Designing a minibinder against a DUF2188 domain protein

A phenylalanine on a helix rich in arginines was the landmark of this site on the target, a DUF2188 domain-containing protein from Flavobacteriaceae. The starting binder was a helical protein of 93 residues. All structures and outcomes here, whether gains, losses or no change, are computational predictions rather than measurements.

Target sequence: MSTDRRKILSARFRTAGASGRKLHVMSRKGHWVVFREGSEKIISEFDTKRNAILNGKKILSAEQANVLVVHKTDGTVEKLQTAE

Starting binder: SNLSPEEEEEEAELFIEGFRAVLNGGLPPSLIDELLRLVDDDDVAMRRFLLLAKEAYRSGFSKAGYERIKRVILDRFPEGKHRRRLERFLRNQ

Modelled complex:
């Protein structure tokens, strides 16, 4: 791989890896909340995990985030979801 | 080896950057297809990494998918300082 192509790949990886484009679905006080990583502001709140995930996916499809981090009830990460 | 020490360092860094991109969900299939056209046909490790990242994206990034990606990265550097660097990095993920 040429030096120019290597630089392009690195730049694409660095841009894709930058923080601040993650959404979270997390359990809070009997509800499921959607929020941006690093923000204390709740975007939305739902009675079910499924509805929180659906809302998060709509935000991903609008290109307002890269990834949705879905948490288990105990707070640990269950999975990551993306727009495509 | 066909790579200089400097080139090996750059390749190790590429895998670190690439794994961070996977964790952030920043590599959708359309972008991965574009990147595969940049990577030489004989760069087996990087091509395998991108293909596994595409599969993981589509399947929702399971633990098994992450472990296969980690394995490809580690197998590219079976020993030495780059192996140890990558082991520390991946253990913290």
């Amino acid at each position: 791989m040429s030096t120019d192509r290597r630089k392009i790949l690195s730049a694409r990886f660095r841009t894709a890896g930058a923080s601040g484009r993650k959404l979270h679905v997390m359990s809070r006080k009997g509800h499921w909340v959607v929020f941006r990583e690093g923000s204390e502001k709740i975007i939305s709140e739902f009675d079910t995990k499924r509805n929180a995930i659906l809302n998060g996916k709509k935000i991903l499809s609008a290109e307002q985030a890269n990834v949705l981090v879905v948490h288990k009830t105990d707070g640990t990460v269950e999975k990551l979801q993306t727009a495509e | 080896s066909n790579l200089s020490p400097e080139e090996e360092e750059e390749e190790a860094e590429l895998f670190i950057e690439g794994f961070r991109a996977v964790l952030n969900g920043g590599l959708p299939p359309s972008l991965i297809d574009e990147l595969l056209r940049l990577v030489d046909d004989d760069d087996v490790a990087m091509r395998r990494f991108l293909l596994l990242a595409k599969e993981a994206y589509r399947s929702g990034f399971s633990k098994a998918g992450y472990e296969r990606i980690k394995r490809v990265i580690l197998d590219r550097f079976p020993e030495g300082k780059h192996r140890r660097r990558l082991e520390r990095f991946l253990r913290n993920q």

The phenylalanine was target F13, and binder L14, E17, A21, L27, M46 and L50 gathered around it. Binder glutamates E10, E17 and E34 paired with target R6, R14 and R12, respectively. Farther out, binder D40 met the target's N-terminus and binder S30 its C-terminus. This design was the initial baseline, the best design so far, from which each candidate was made and against which it was judged. All mutations were in the binder.

L14->R, in helix 1, was expected to make little difference. The leucine had rested against target L9, S10 and F13. The arginine still reached L9 and F13, probably with its aliphatic stem, and it also touched R6 and hydrogen-bonded to S10. The salt bridge to target R6 passed from binder E10 to E7. This looked like an even trade, and the leucine stayed.

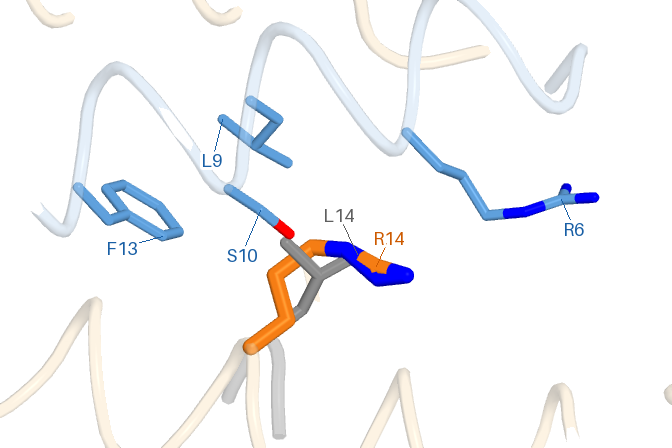
L14->R beside target R6, L9, S10 and F13, with the old side chain in gray, the new one in orange and target residues in blue. The close-ups each come from a single predicted structure, whose polar contacts are dashed; the text follows the consensus of the predictions, so the two can differ.

The next candidate, R20->K/G25->W/N92->Q, was expected to help. Binder G25, in the loop after helix 1, had only grazed target N66, V67 and T82, whereas the tryptophan lay against V67, L80 and T82, giving those strand residues a broad ring to cover them. Binder position 20 remained marginal to target G17, and position 92 stayed out of steady contact. Binder N24 exchanged a hydrogen bond to the target G17 backbone for one from its own backbone to N66. Binder F49 gained target F13, while binder F61 let go of L80. The tryptophan was the likeliest contributor, though the mutations came together, and all three entered the baseline.

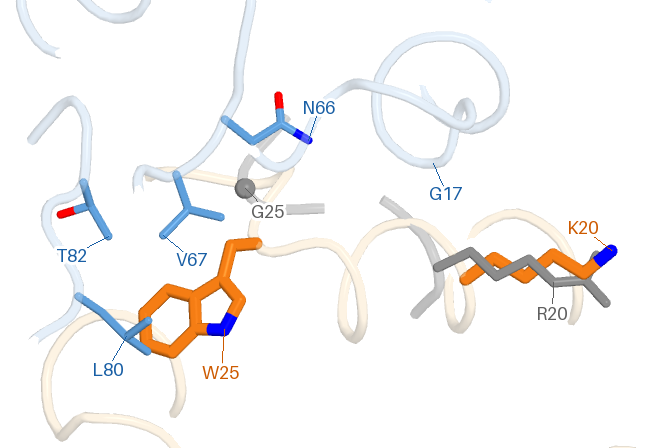
G25->W and R20->K with target G17, N66, V67, L80 and T82.

E7->A/N24->D/L35->I was expected to hurt badly, and the complex could no longer be modelled reliably. Binder E7 had made no lasting contact, but N24 had hydrogen-bonded to the backbone of target A16 and A18, and L35 in helix 2 had sat against target L9, R12 and F13. Aspartate lacks the amide donor of asparagine, and isoleucine branches closer to the backbone than leucine. Either might have mattered, and the candidate was dropped.

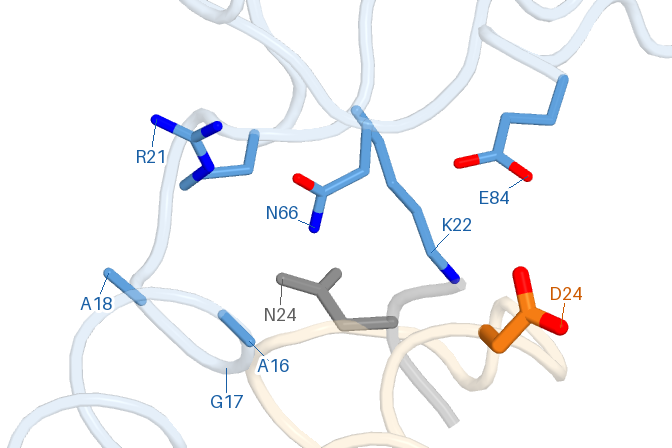
N24->D overlaid on the baseline pose, near target A16, G17, A18, K22 and N66.

On its own, W25->E was expected to hurt a great deal. The ring's cover of target V67, L80 and T82 gave way to faint contacts with G20, R21, K22, N66 and V67. Binder N24 lost its bond to target N66, binder P28 came off target E84, and binder S30 lost a hydrogen bond there. Together with the earlier glycine, this suggested that the position benefited from a large hydrophobic surface, so the tryptophan was kept.

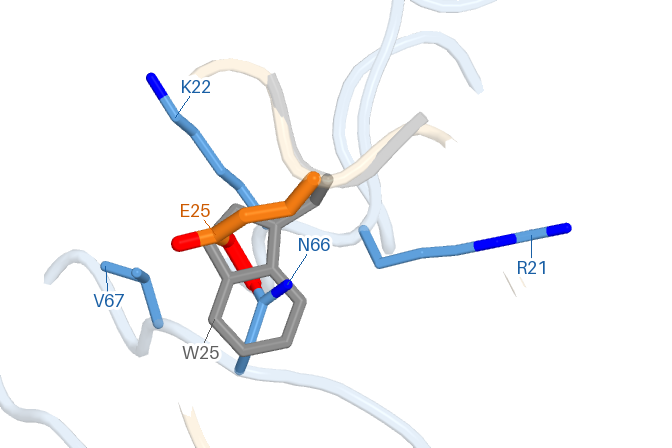
W25->E with target R21, K22, N66 and V67, the old binder overlaid on the new pose.

L14->I/D40->E/Y57->H gave a candidate with no dependable binding geometry, and the mutations were expected to hurt markedly. Binder L14 had adjoined target L9, S10 and F13, and Y57 in helix 3 had leaned on target T82. Binder D40, in a loop, had bonded to the target M1 backbone and paired with R5. A longer acid could have disturbed that arrangement, but the three effects could not be separated. None was adopted.

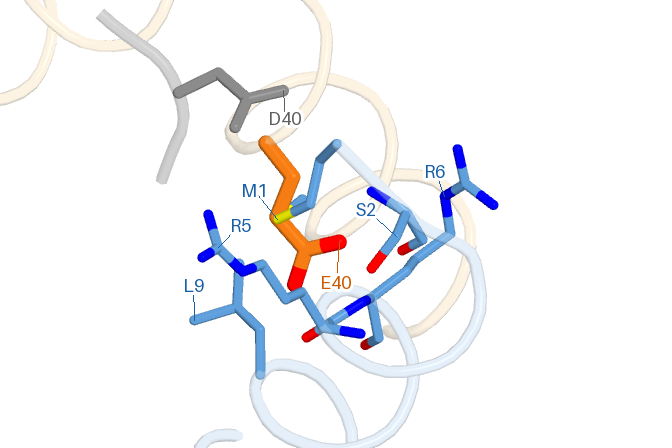
D40->E placed on the baseline pose, with target M1, S2, R5, R6 and L9.

E17->N/A21->L/V39->M was expected to hurt. Binder E17 had hydrogen-bonded to target S10, lain along F13 and R14, and formed a salt bridge with R14. The shorter, neutral asparagine merely brushed F13. Binder L21 kept the alanine's partners, target F13 and A16, while M39 reached target L9. Binder E7 picked up target R6 and binder L14 picked up M1, but binder N24 lost target G17 and A18, and L38 lost I8. The new contacts apparently did not repay the losses, and the baseline stood.

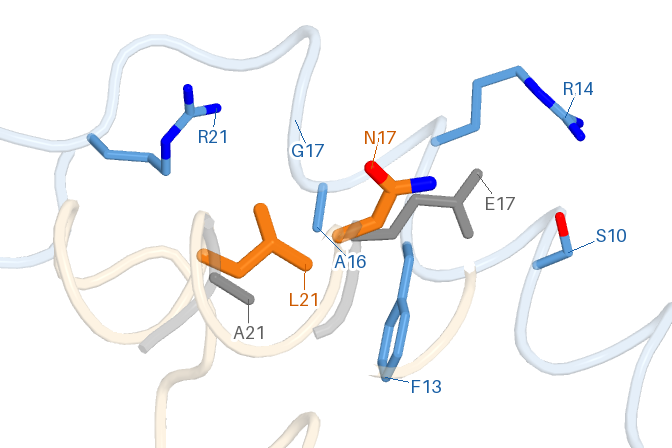
A21->L and E17->N with target S10, F13, R14, A16, G17 and R21.

For P29->N, the expectation was that it would hurt severely, with no trustworthy placement of the binder. The proline had been only in glancing contact with target E84, so the contacts did not explain this. Its rigidity at the start of helix 2 may have helped shape the preceding loop. It was retained.

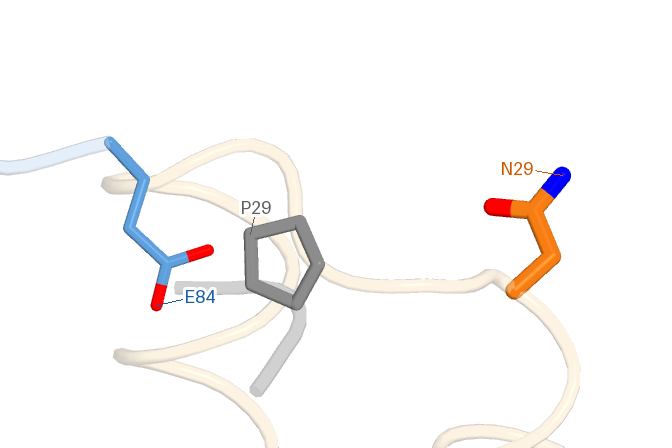
P29->N superposed on the baseline pose beside target E84.

E7->K, early in helix 1, was expected to help. Neither side chain held a steady contact with the target, and the only addition was distant, between binder Y57 and target E84. The contacts offered no clear reason, although a lysine might have eased repulsion within this glutamate-rich stretch of the binder. This candidate became the baseline.

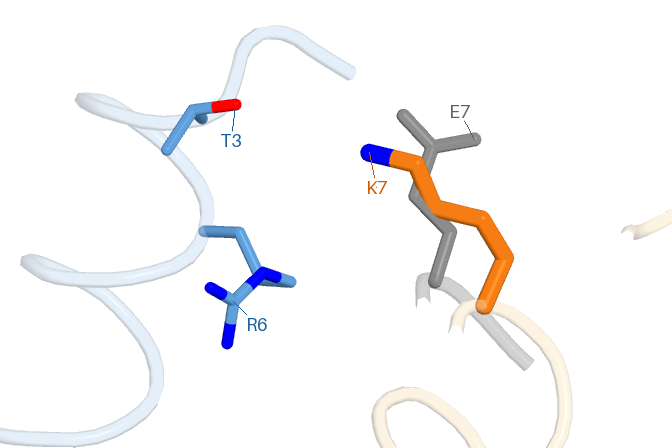
E7->K with target T3 and R6.

The single mutation E17->L was expected to hurt heavily, leaving the binding mode uncertain. Leucine could in principle have touched target F13, but it could neither hydrogen-bond to S10 nor pair with R14. The earlier asparagine had also lacked the charge, so both results fitted a need for a long acidic side chain. The glutamate remained.

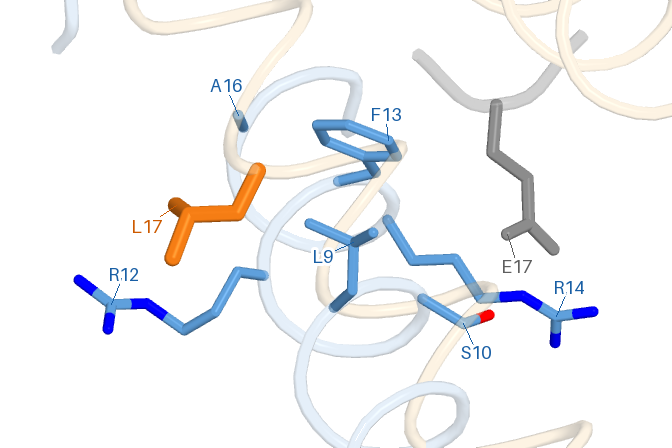
E17->L overlaid on the baseline pose, among target L9, S10, R12, F13, R14 and A16.

G26->T was also expected to hurt greatly, and no convincing complex emerged. The loop glycine had hardly met target A16 and N66, so there was little direct contact to lose. Glycine permits backbone angles that a branched residue resists, and threonine may have distorted the turn next to binder W25. The baseline was unchanged.

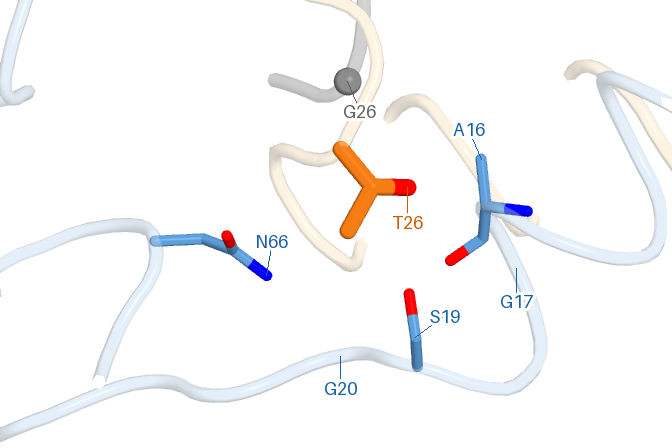
G26->T with target A16, G17, S19, G20 and N66.

With L35->Y, the mutation was expected to hurt sharply, and the binder found no reliable position. The leucine had nestled against target L9 and R12, where a larger ring with a hydroxyl may not have fitted. Isoleucine had fared poorly too, although in company, which was consistent with a preference for leucine's shape. Tyrosine was not carried forward.

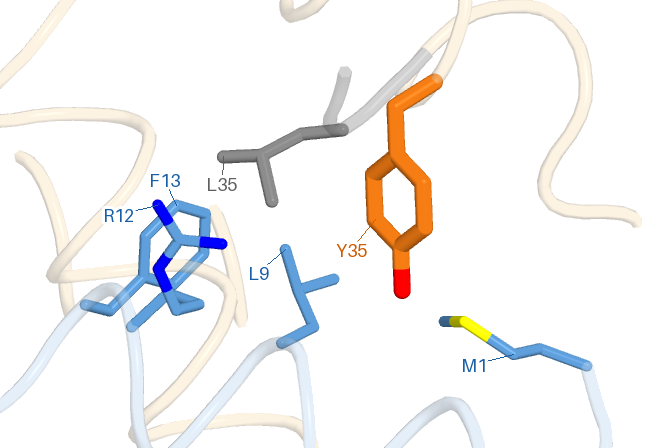
L35->Y laid over the baseline pose, with target M1, L9, R12 and F13.

N24->H, at the end of helix 1, was expected to hurt by a wide margin. The asparagine's bonds to target A16, A18 and N66 and its contact with G17 were replaced by a hydrogen bond from the binder backbone to target K22. Binder W25 shifted from target V67 and L80 toward A16 and G17, and binder A21 lost A16. The small neutral amide thus seemed to hold this region in register, a role that neither histidine nor aspartate appeared to reproduce. Asparagine stayed.

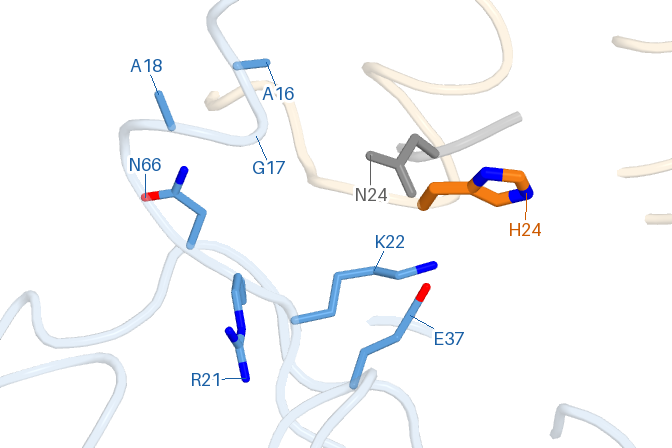
N24->H with target A16, G17, A18, R21, K22 and N66.

The combination P29->E/E34->L/D40->F was expected to hurt profoundly and yielded no credible arrangement of the two chains. It removed the proline that now sat against target E84, the acid paired with target R12, and the acid bonded to the target M1 backbone. It also put a negative charge near target E84. With so many plausible causes, none could be singled out, and the candidate was set aside.

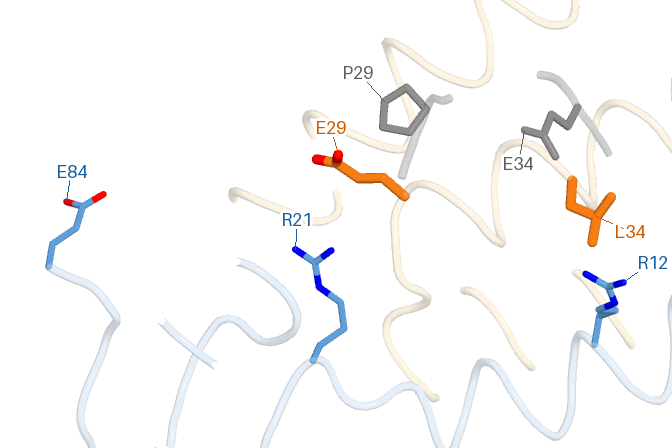
E34->L and P29->E with target R12, R21 and E84.

P28->T, in the loop before helix 2, was expected to help. The proline had simply rested against target E84, while the threonine kept that contact and added a hydrogen bond. Binder V39 also came against target M1. A small polar residue probably suited the charged C-terminus better, since it could donate a hydrogen bond where proline could not. The threonine joined the baseline.

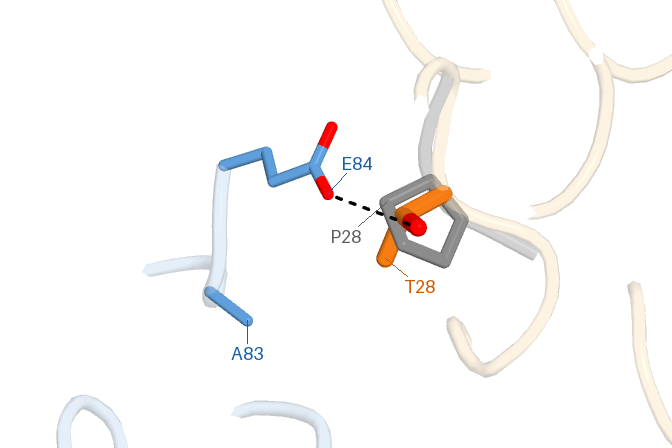
P28->T beside target A83 and E84.

Three added acids, G18->E/K20->E/P29->D, were expected to hurt considerably, and the modelled complex was unreliable. Binder G18 had only skirted target F13, as K20 had target G17, while P29 had contacted target E84. Glutamate may have crowded the space near F13, but losing the proline had already been costly on its own. The baseline was kept.

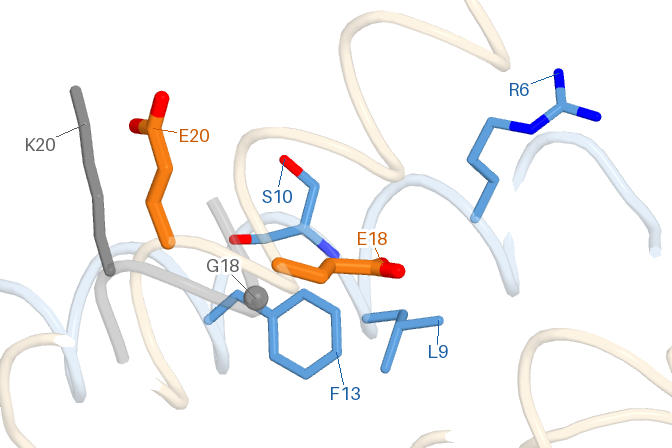
G18->E and K20->E overlaid on the baseline pose, with target R6, L9, S10 and F13.

E10->Y/L31->K/F49->A was expected to hurt very substantially, again without a well-defined complex. Binder E10 had paired with target R6, L31 had been at the fringe of target R12, and F49 had touched target F13. The candidate removed a salt bridge, brought a positive charge near an arginine and took away aromatic bulk. Their shares were unknown, and it was discarded.

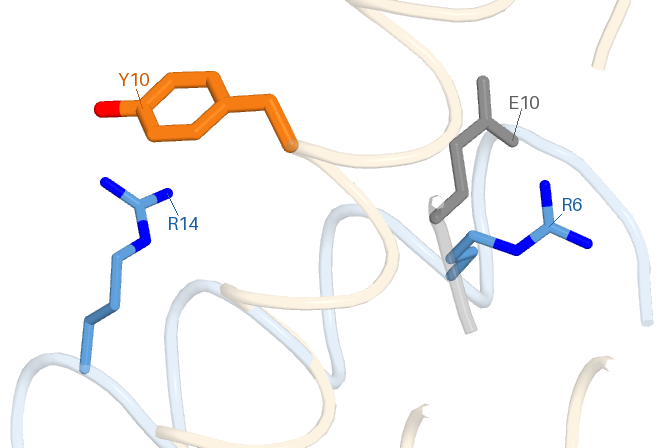
E10->Y superposed on the baseline pose, with target R6 and R14.

The best design overall was therefore the one reached with P28->T, carrying E7->K/R20->K/G25->W/P28->T/N92->Q. It was predicted to be far better than the start, and its interface was modelled with confidence.

Final binder: SNLSPEKEEEEAELFIEGFKAVLNWGLTPSLIDELLRLVDDDDVAMRRFLLLAKEAYRSGFSKAGYERIKRVILDRFPEGKHRRRLERFLRQQ

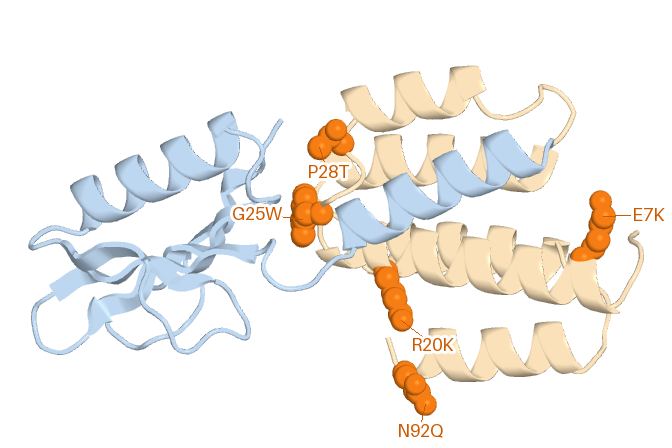
The final complex, with the target in pale blue, the binder in pale orange and the side chains that differ from the start as orange spheres.

For this target, the predictions favored a hydrophobic cradle around target L9 and F13, supplied by binder L14, A21, L27, L35, M46, F49 and L50, with arginine tolerated at binder position 14. Around it they favored acids facing the target's arginines: binder E17 against R14 most clearly, with E10, E34 and D40 against R6, R12 and R5 on less direct evidence. The target's strand patch of V67, L80 and T82 suited a large aromatic at binder position 25, next to an asparagine at 24 that bonded to the target backbone. Target E84 suited small hydrogen-bond donors at binder positions 28 and 30, and lysine was preferred at binder position 7 for reasons that remained unclear. The predictions argued against removing the charge at binder 17, placing an acid at 25, enlarging 24 or 35, and replacing binder G26 or P29, which appeared to matter more than their modest contacts suggested.